# Editing a nanobody against a bacterial DUF1499 protein

The surface this nanobody covers on its target, a bacterial DUF1499 domain-containing protein, runs from a helix across a neighbouring strand to an arginine-rich patch of strands and loops. Nothing here is measured: all structures and outcomes are computed predictions.

Target sequence: MRTRRLPDCPRTPNCVSSQASDPRQHVPPLELTGPTEGAMNRVSKIVLSLPGARLVSATDTYLHARVSTRWLRFVDDLELLLDPEAGLIHVRSASRVGRWDLGANRRRVETLRRKLEV

Starting nanobody: QVQLVESGGGSVQAGGSLRLSCAASGSISSFNQIGWYRQAPGKQRELVAAIINSDFKLYADFVKGRFTISRDNAKNTVYLQMNSLKPEDTAVYYCKALYDDSARYYDDYDYWGQGTQVTVSS

Numbering is sequential along each chain, with no antibody scheme. Target residues are marked as such; all others belong to the binder, whose recognition loops are CDR1, CDR2 and CDR3. Each candidate is made from, and compared with, the best design so far, called the reference. Its edits carry forward only if it becomes the reference.

## Leu58Val

Leu58, in CDR2, rests against Asn41, Ser44 and Lys45 of the target helix. Is valine here harmful or helpful?

Result: Very harmful, the prediction suggests. No reliable bound arrangement emerges. Valine is also hydrophobic, but may be too short to fit snugly against the helix.

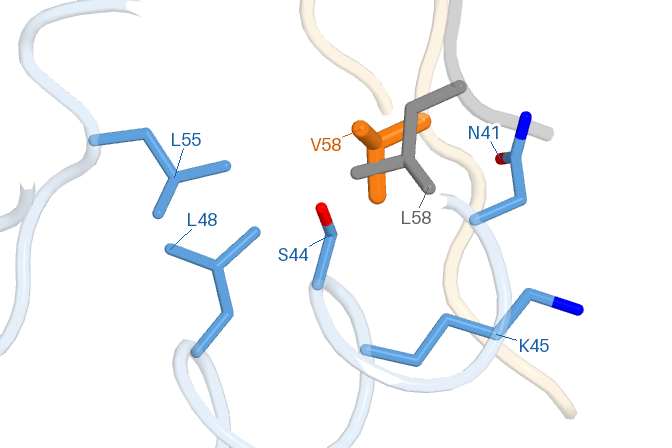
Leu58Val, with the old side chain gray, the new one orange, and target residues including Asn41, Ser44 and Lys45 blue. Each close-up shows one of several predicted models, with close polar atoms joined by dashes; the text goes by what most predictions agree on, which may be fewer bonds.

## Asn53Tyr

In CDR2, Asn53 touches target Ser57 and hydrogen-bonds to the backbone of target Ala58. Does a tyrosine candidate bind better or worse than the reference?

Result: Better; predicted binding improves, and this becomes the reference. Tyr53 lies against target Ser57 and bonds backbone to backbone with target Ala58. Its ring probably covers the strand more fully.

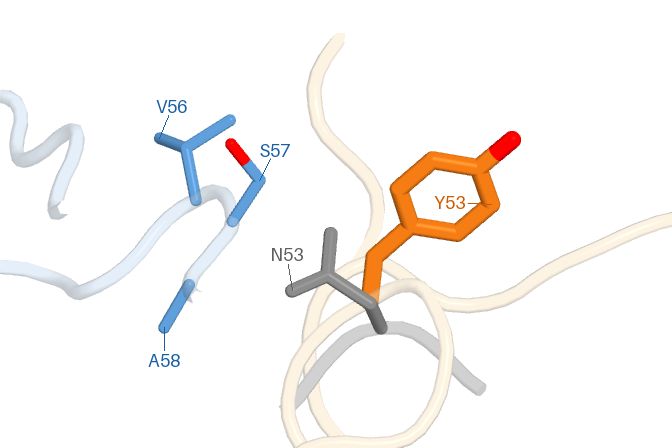
Asn53Tyr beside target Val56, Ser57 and Ala58.

## Ile52Val and Asp110Glu

Ile52 in CDR2 covers target Leu55, Ser57 and Ala58, while Asp110 in CDR3 forms a salt bridge with target Arg54. With only these edits, would binding stay the same?

Result: Yes, predicted binding is about the same. Val52 keeps the packing despite its smaller size. Glu110 loses the salt bridge, which may therefore contribute little.

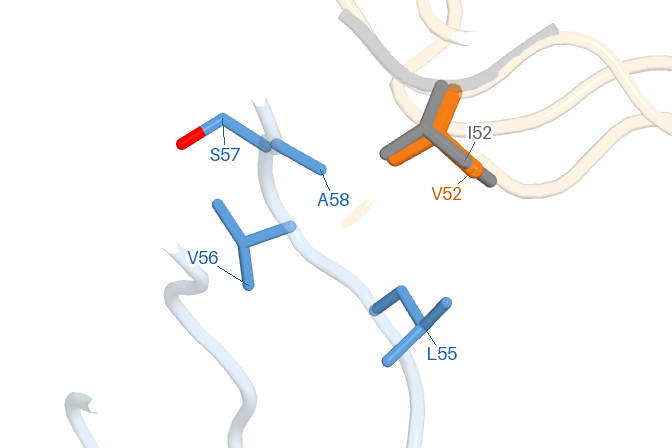
Ile52Val beside target Leu55, Ser57 and Ala58.

## Leu58Phe and Arg104Gly

Leu58 sits against the target helix; Arg104 in CDR3 has no lasting target contact. Are phenylalanine and glycine harmful or helpful here?

Result: Apparently very harmful to predicted binding. The candidate cannot be placed with confidence. A rigid ring may crowd the helix, although glycine could also loosen CDR3.

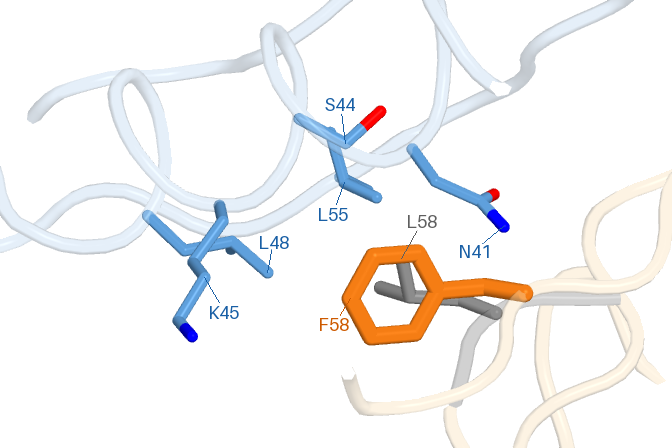
Leu58Phe beside target Asn41, Ser44 and Lys45.

## Ala103Gly

Ala103 in CDR3 makes no consistent contact with the target. Does removing its methyl group give better or worse binding?

Result: Neither; the prediction is about the same. Gly103 also stays clear of the target. The neighbouring Ser102 backbone gains a hydrogen bond to target Arg96, without evident benefit.

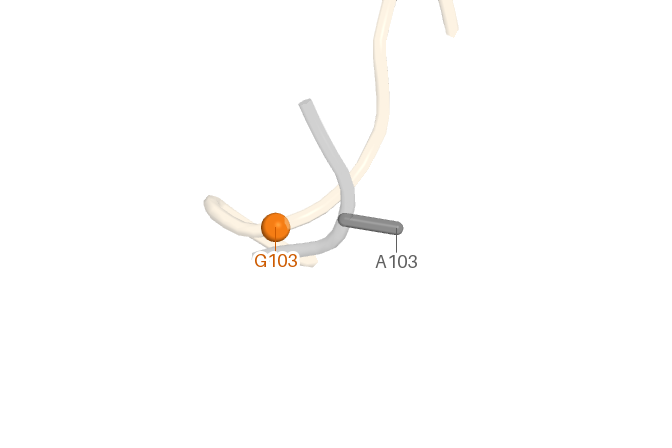
Ala103Gly, with no target residue near enough to draw.

## Tyr106Glu

Tyr106 in CDR3 only grazes target Val75. If glutamate here were the sole difference, would binding stay the same?

Result: Yes, it is expected to stay about level. Glu106 grazes the same residue, and Tyr105 now leans on target Arg96. The lost ring seems to contribute little.

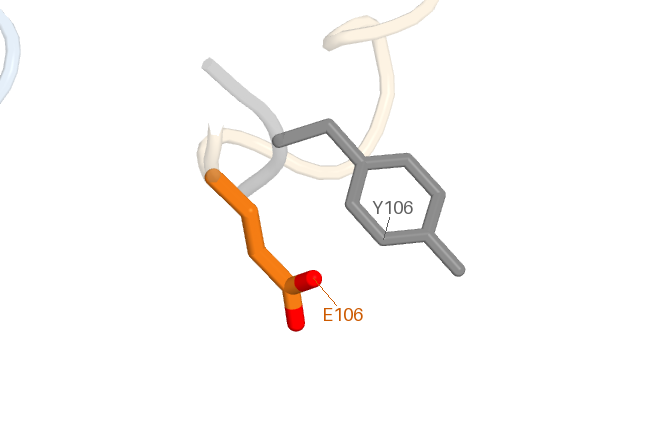
Tyr106Glu, with no target residue in drawing range.

## Tyr53Gly, Lys57Thr and Asp101Ser

Tyr53 engages target Ser57 and Ala58. Lys57 in CDR2 brushes target Asn41, and Asp101 in CDR3 brushes target Arg66. Are these smaller side chains harmful or helpful?

Result: Harmful, according to the prediction. Gly53 merely skims target Val56, and Asn32 in CDR1 loses its hydrogen bond to that residue's backbone. Thr57 and Ser101 remain marginal. Target Arg96 gains a salt bridge from Asp100 and a backbone hydrogen bond from Ala103, but the loosened strand contact plausibly outweighs them.

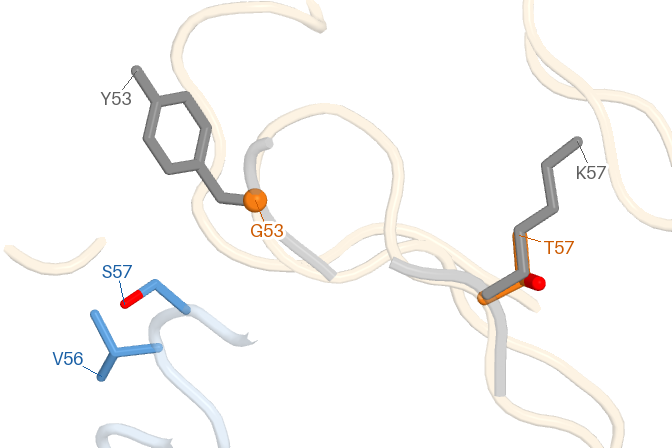
Tyr53Gly and Lys57Thr with target Val56 and Ser57.

## Leu58Tyr and Tyr59Trp

Leu58 meets the target helix, and the backbone of its CDR2 neighbour Tyr59 hydrogen-bonds to target Lys45. Does enlarging both give better or worse binding?

Result: Much worse; predicted binding drops sharply, leaving no dependable pose. The added bulk may not fit beside the helix, though either edit could be responsible.

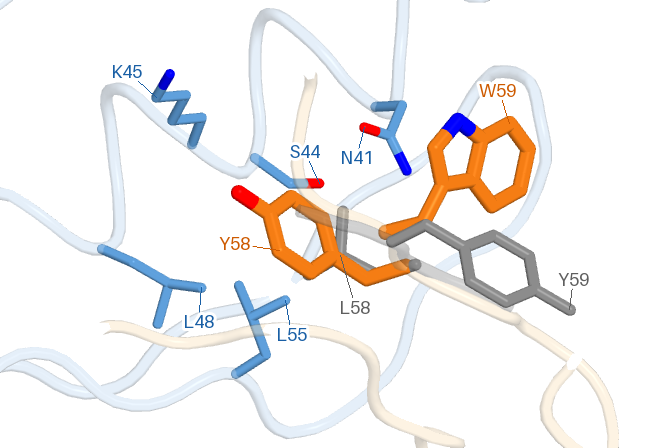
Leu58Tyr and Tyr59Trp with target Asn41, Ser44 and Lys45.

## Ser102Gly, Arg104Asp and Asp108Ala

Within CDR3, Ser102 lightly touches target Arg96, Arg104 has no regular target partner, and Asp108 lies against target Arg54. Would these edits leave binding unchanged?

Result: No, predicted binding increases, and this becomes the reference. Asp104 forms a salt bridge with target Arg96 and contacts target Val97. Gly102 skims target Arg66 and Arg96, while Ala108 stays against target Arg54. Reversing a positive charge near arginines is a likely help, but no candidate isolates it.

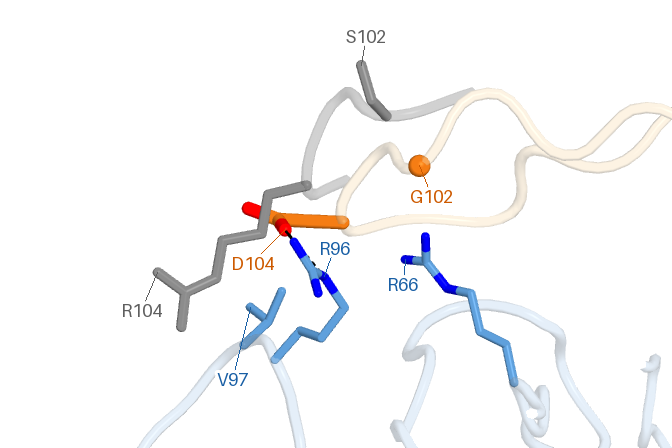
Arg104Asp and Ser102Gly with target Arg66, Arg96 and Val97.

## Leu58Gln and Asp100Glu

Leu58 contacts the target helix, while Asp100 in CDR3 forms salt bridges with target Arg54 and Arg66. Are glutamine and glutamate harmful or helpful?

Result: Severely harmful in the prediction, with no convincing placement on the target. Glutamine may bring a polar group into a close-packed spot, and the longer acid may misalign the salt bridges. Their effects cannot be separated.

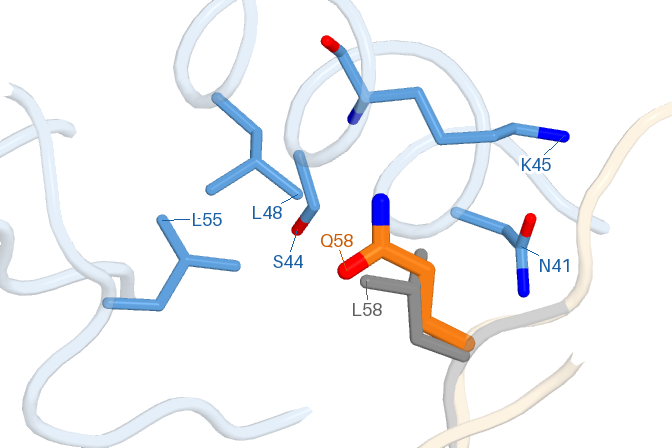
Leu58Gln, overlaid on the reference pose, with target Asn41, Ser44 and Lys45.

## Leu98Gln

Leu98 in CDR3 leans on target Arg54. Does a glutamine candidate bind better or worse?

Result: Neither; computed binding is about the same. Gln98 keeps that contact and adds hydrogen bonds to target Arg54 and the backbone of target Leu55. These may only repay the cost of taking the amide out of water.

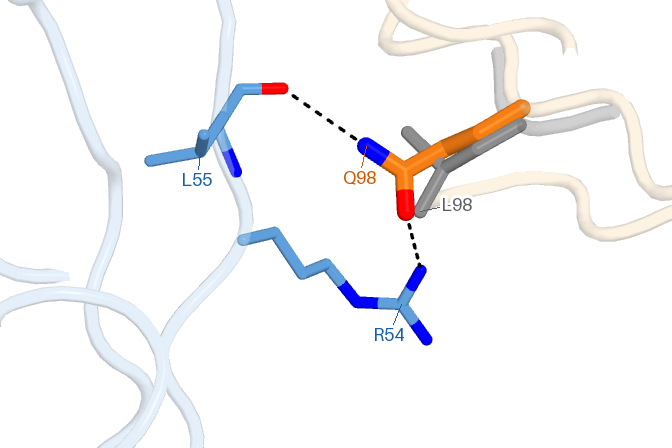
Leu98Gln beside target Arg54 and Leu55.

## Gln33Trp, Ile52Tyr and Tyr59Thr

Gln33 in CDR1 hydrogen-bonds to the backbone of target Leu55, Ile52 covers the same strand, and the Tyr59 backbone bonds to target Lys45. Would binding stay the same with these edits?

Result: No, it is predicted to fall steeply, and the pose becomes uncertain. Large rings at 33 and 52 could overcrowd the strand, though Thr59 may also contribute.

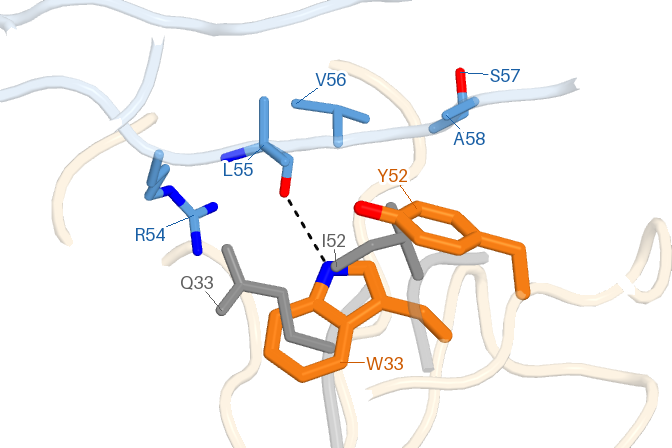
Ile52Tyr and Gln33Trp along target Arg54 to Ala58.

## Leu58Glu

Leu58 nestles against target Asn41, Ser44 and the positively charged Lys45. Is glutamate harmful or helpful?

Result: Very harmful to modelled binding, with no trustworthy pose. Partly burying a charge and losing hydrophobic packing probably cost more than the nearby lysine can return.

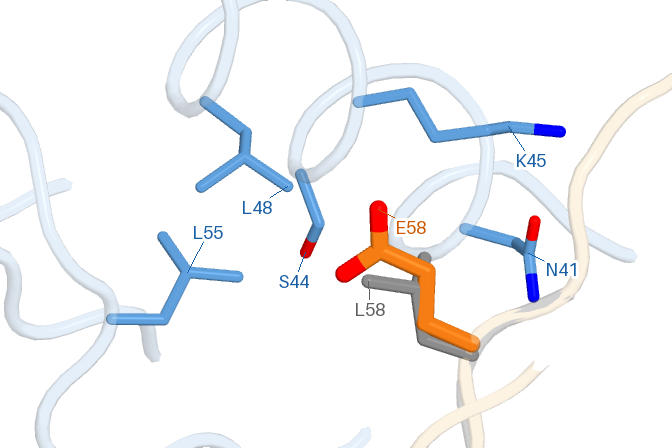
Leu58Glu, overlaid on the reference pose, with target Asn41, Ser44 and Lys45.

## Gln33Leu

Gln33 offers a hydrogen bond to the backbone of target Leu55. Does the leucine candidate bind better or worse?

Result: Worse; predicted binding drops. Leu33 makes no persistent target contact. Its side chain cannot hydrogen-bond, which likely leaves the strand's backbone short of a partner.

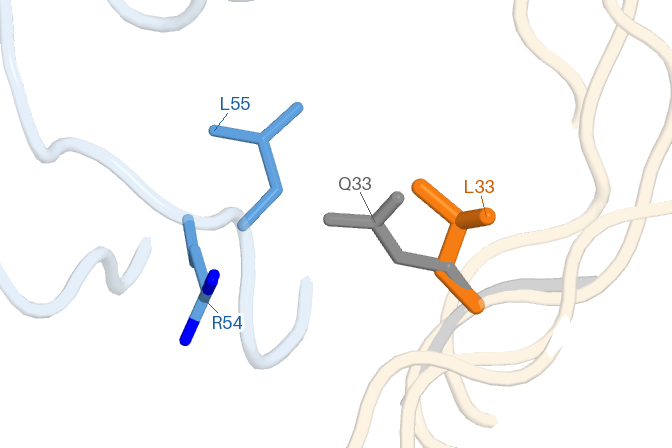
Gln33Leu beside target Arg54 and Leu55.

## Phe56Met, Lys57Ser and Asp104Glu

Phe56 in CDR2 spans target Met40, Asn41, Ala58 and Thr59. The Lys57 backbone bonds to target Asn41, and Asp104 engages target Arg96 and Val97. Would these edits leave binding unchanged?

Result: No, a large decrease is predicted, with no well-defined complex. Flexible methionine may poorly replace a flat ring between helix and strand, but the other edits could share the blame.

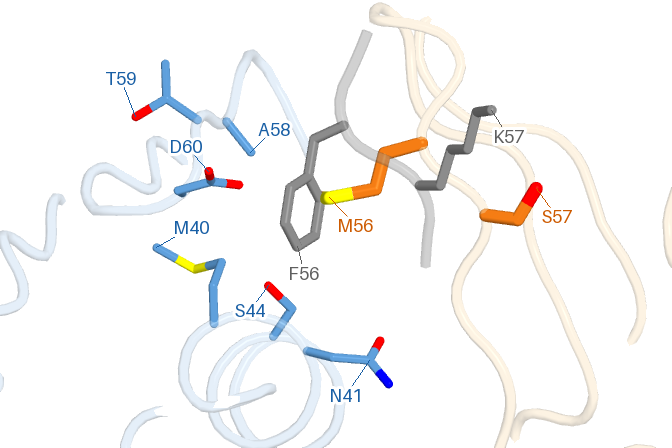
Phe56Met and Lys57Ser with target Met40, Asn41, Ala58 and Thr59.

## Ile34Val and Tyr106Glu

Ile34 in CDR1 has no sustained target contact, and Tyr106 now rests on target Leu72. Are valine and glutamate harmful or helpful?

Result: Helpful, the prediction suggests, and this becomes the reference. Glu106 bonds backbone to backbone with target Arg73, while Val34 stays off the interface. Since Tyr106Glu alone is neutral in the earlier loop, the gain may depend on the remodelled CDR3 or on an indirect effect of Val34.

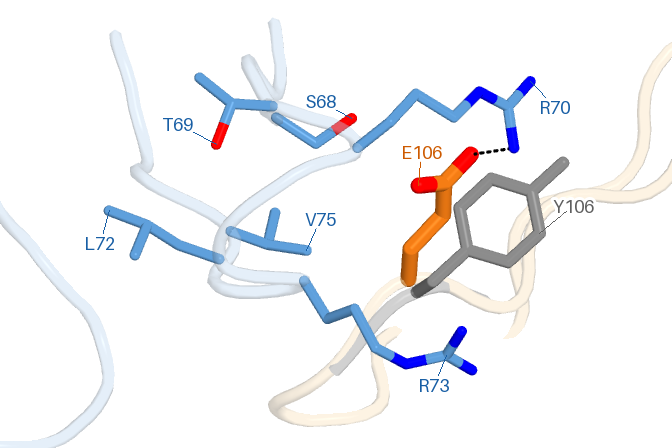
Tyr106Glu near target Arg70, Leu72, Arg73 and Val75.

## Tyr99Lys

Tyr99 in CDR3 has no stable target partner. Does a lysine candidate bind better or worse?

Result: Neither; expected binding is about the same. Lys99 finds no partner either, which may explain why its positive charge is tolerated.

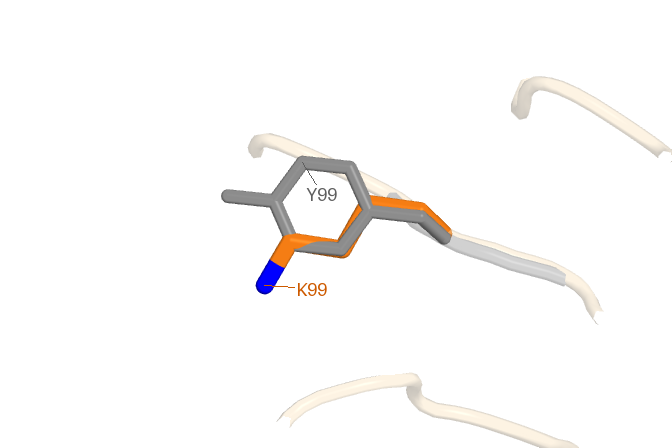
Tyr99Lys, with no target residue close enough to show.

## Tyr53Glu and Tyr59Phe

Tyr53 lies on target Ser57 and bonds through its backbone to target Ala58; the Tyr59 backbone bonds to target Lys45. Would binding stay the same with both tyrosines replaced?

Result: No, predicted binding decreases. The backbone bonds survive, but Glu53 loses the packing against target Ser57. That seems a likelier cause than the missing hydroxyl at 59, although neither edit is tested alone.

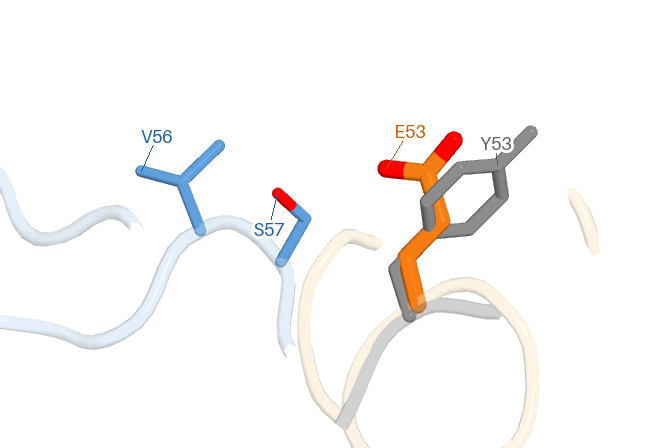
Tyr53Glu beside target Val56 and Ser57.

## Ala103Gly and Asp110Glu

The Ala103 backbone now hydrogen-bonds to target Arg66, while Asp110 has no lasting target contact. Are glycine and glutamate harmful or helpful?

Result: Neither, by this prediction. Gly103 keeps the bond, which needs no side chain, and Glu110 stays unengaged. Leu58 loses contact with target Ser44 at no apparent cost.

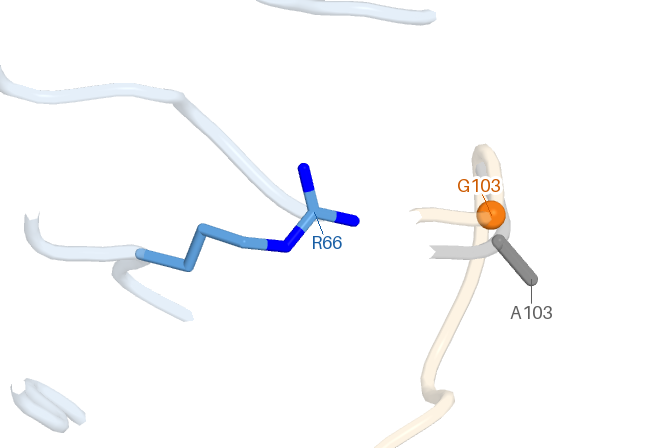
Ala103Gly beside target Arg66.

## The final design and its interface

The best design overall is the Ile34Val and Tyr106Glu candidate, which also inherits Asn53Tyr, Ser102Gly, Arg104Asp and Asp108Ala. It is predicted to bind far better than the starting nanobody, with a confidently modelled interface.

Final sequence: QVQLVESGGGSVQAGGSLRLSCAASGSISSFNQVGWYRQAPGKQRELVAAIIYSDFKLYADFVKGRFTISRDNAKNTVYLQMNSLKPEDTAVYYCKALYDDGADYEDAYDYWGQGTQVTVSS

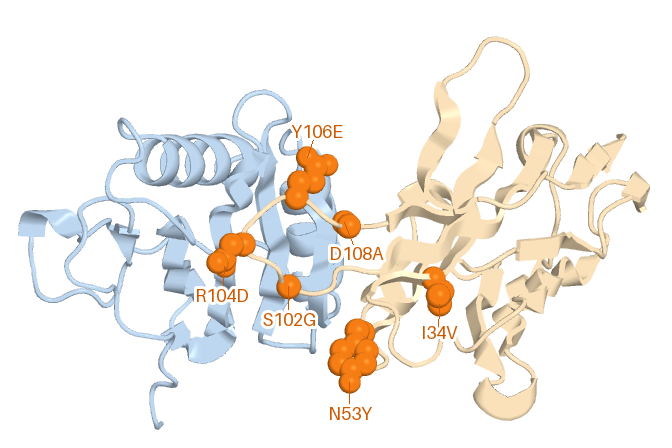
The final complex, with the target pale blue, the binder pale orange, and side chains that differ from the start as orange spheres.

At the target helix, the predictions favor leucine at binder position 58. Valine and glutamate each cause a large predicted loss alone, as do phenylalanine, tyrosine and glutamine in combination with other edits. Nearby, Phe56 supplies an aromatic ring, while the Tyr59 backbone and framework Asp61 hold target Lys45.

Along the strand, they favor a hydrogen-bonding glutamine at binder position 33, a compact hydrophobic residue at 52 and tyrosine at 53, with Asn32 also bonding to the target backbone.

At the arginines, they favor a CDR3 with well-placed acids: Asp100 for target Arg54 and Arg66, and Asp104 for target Arg96. Support for these, and for Glu106, comes from contacts and combined edits.

The predictions argue against replacing Leu58, removing the polar group at 33 and, less certainly, losing the rings at 53 and 56 or adding bulk at 33 and 52.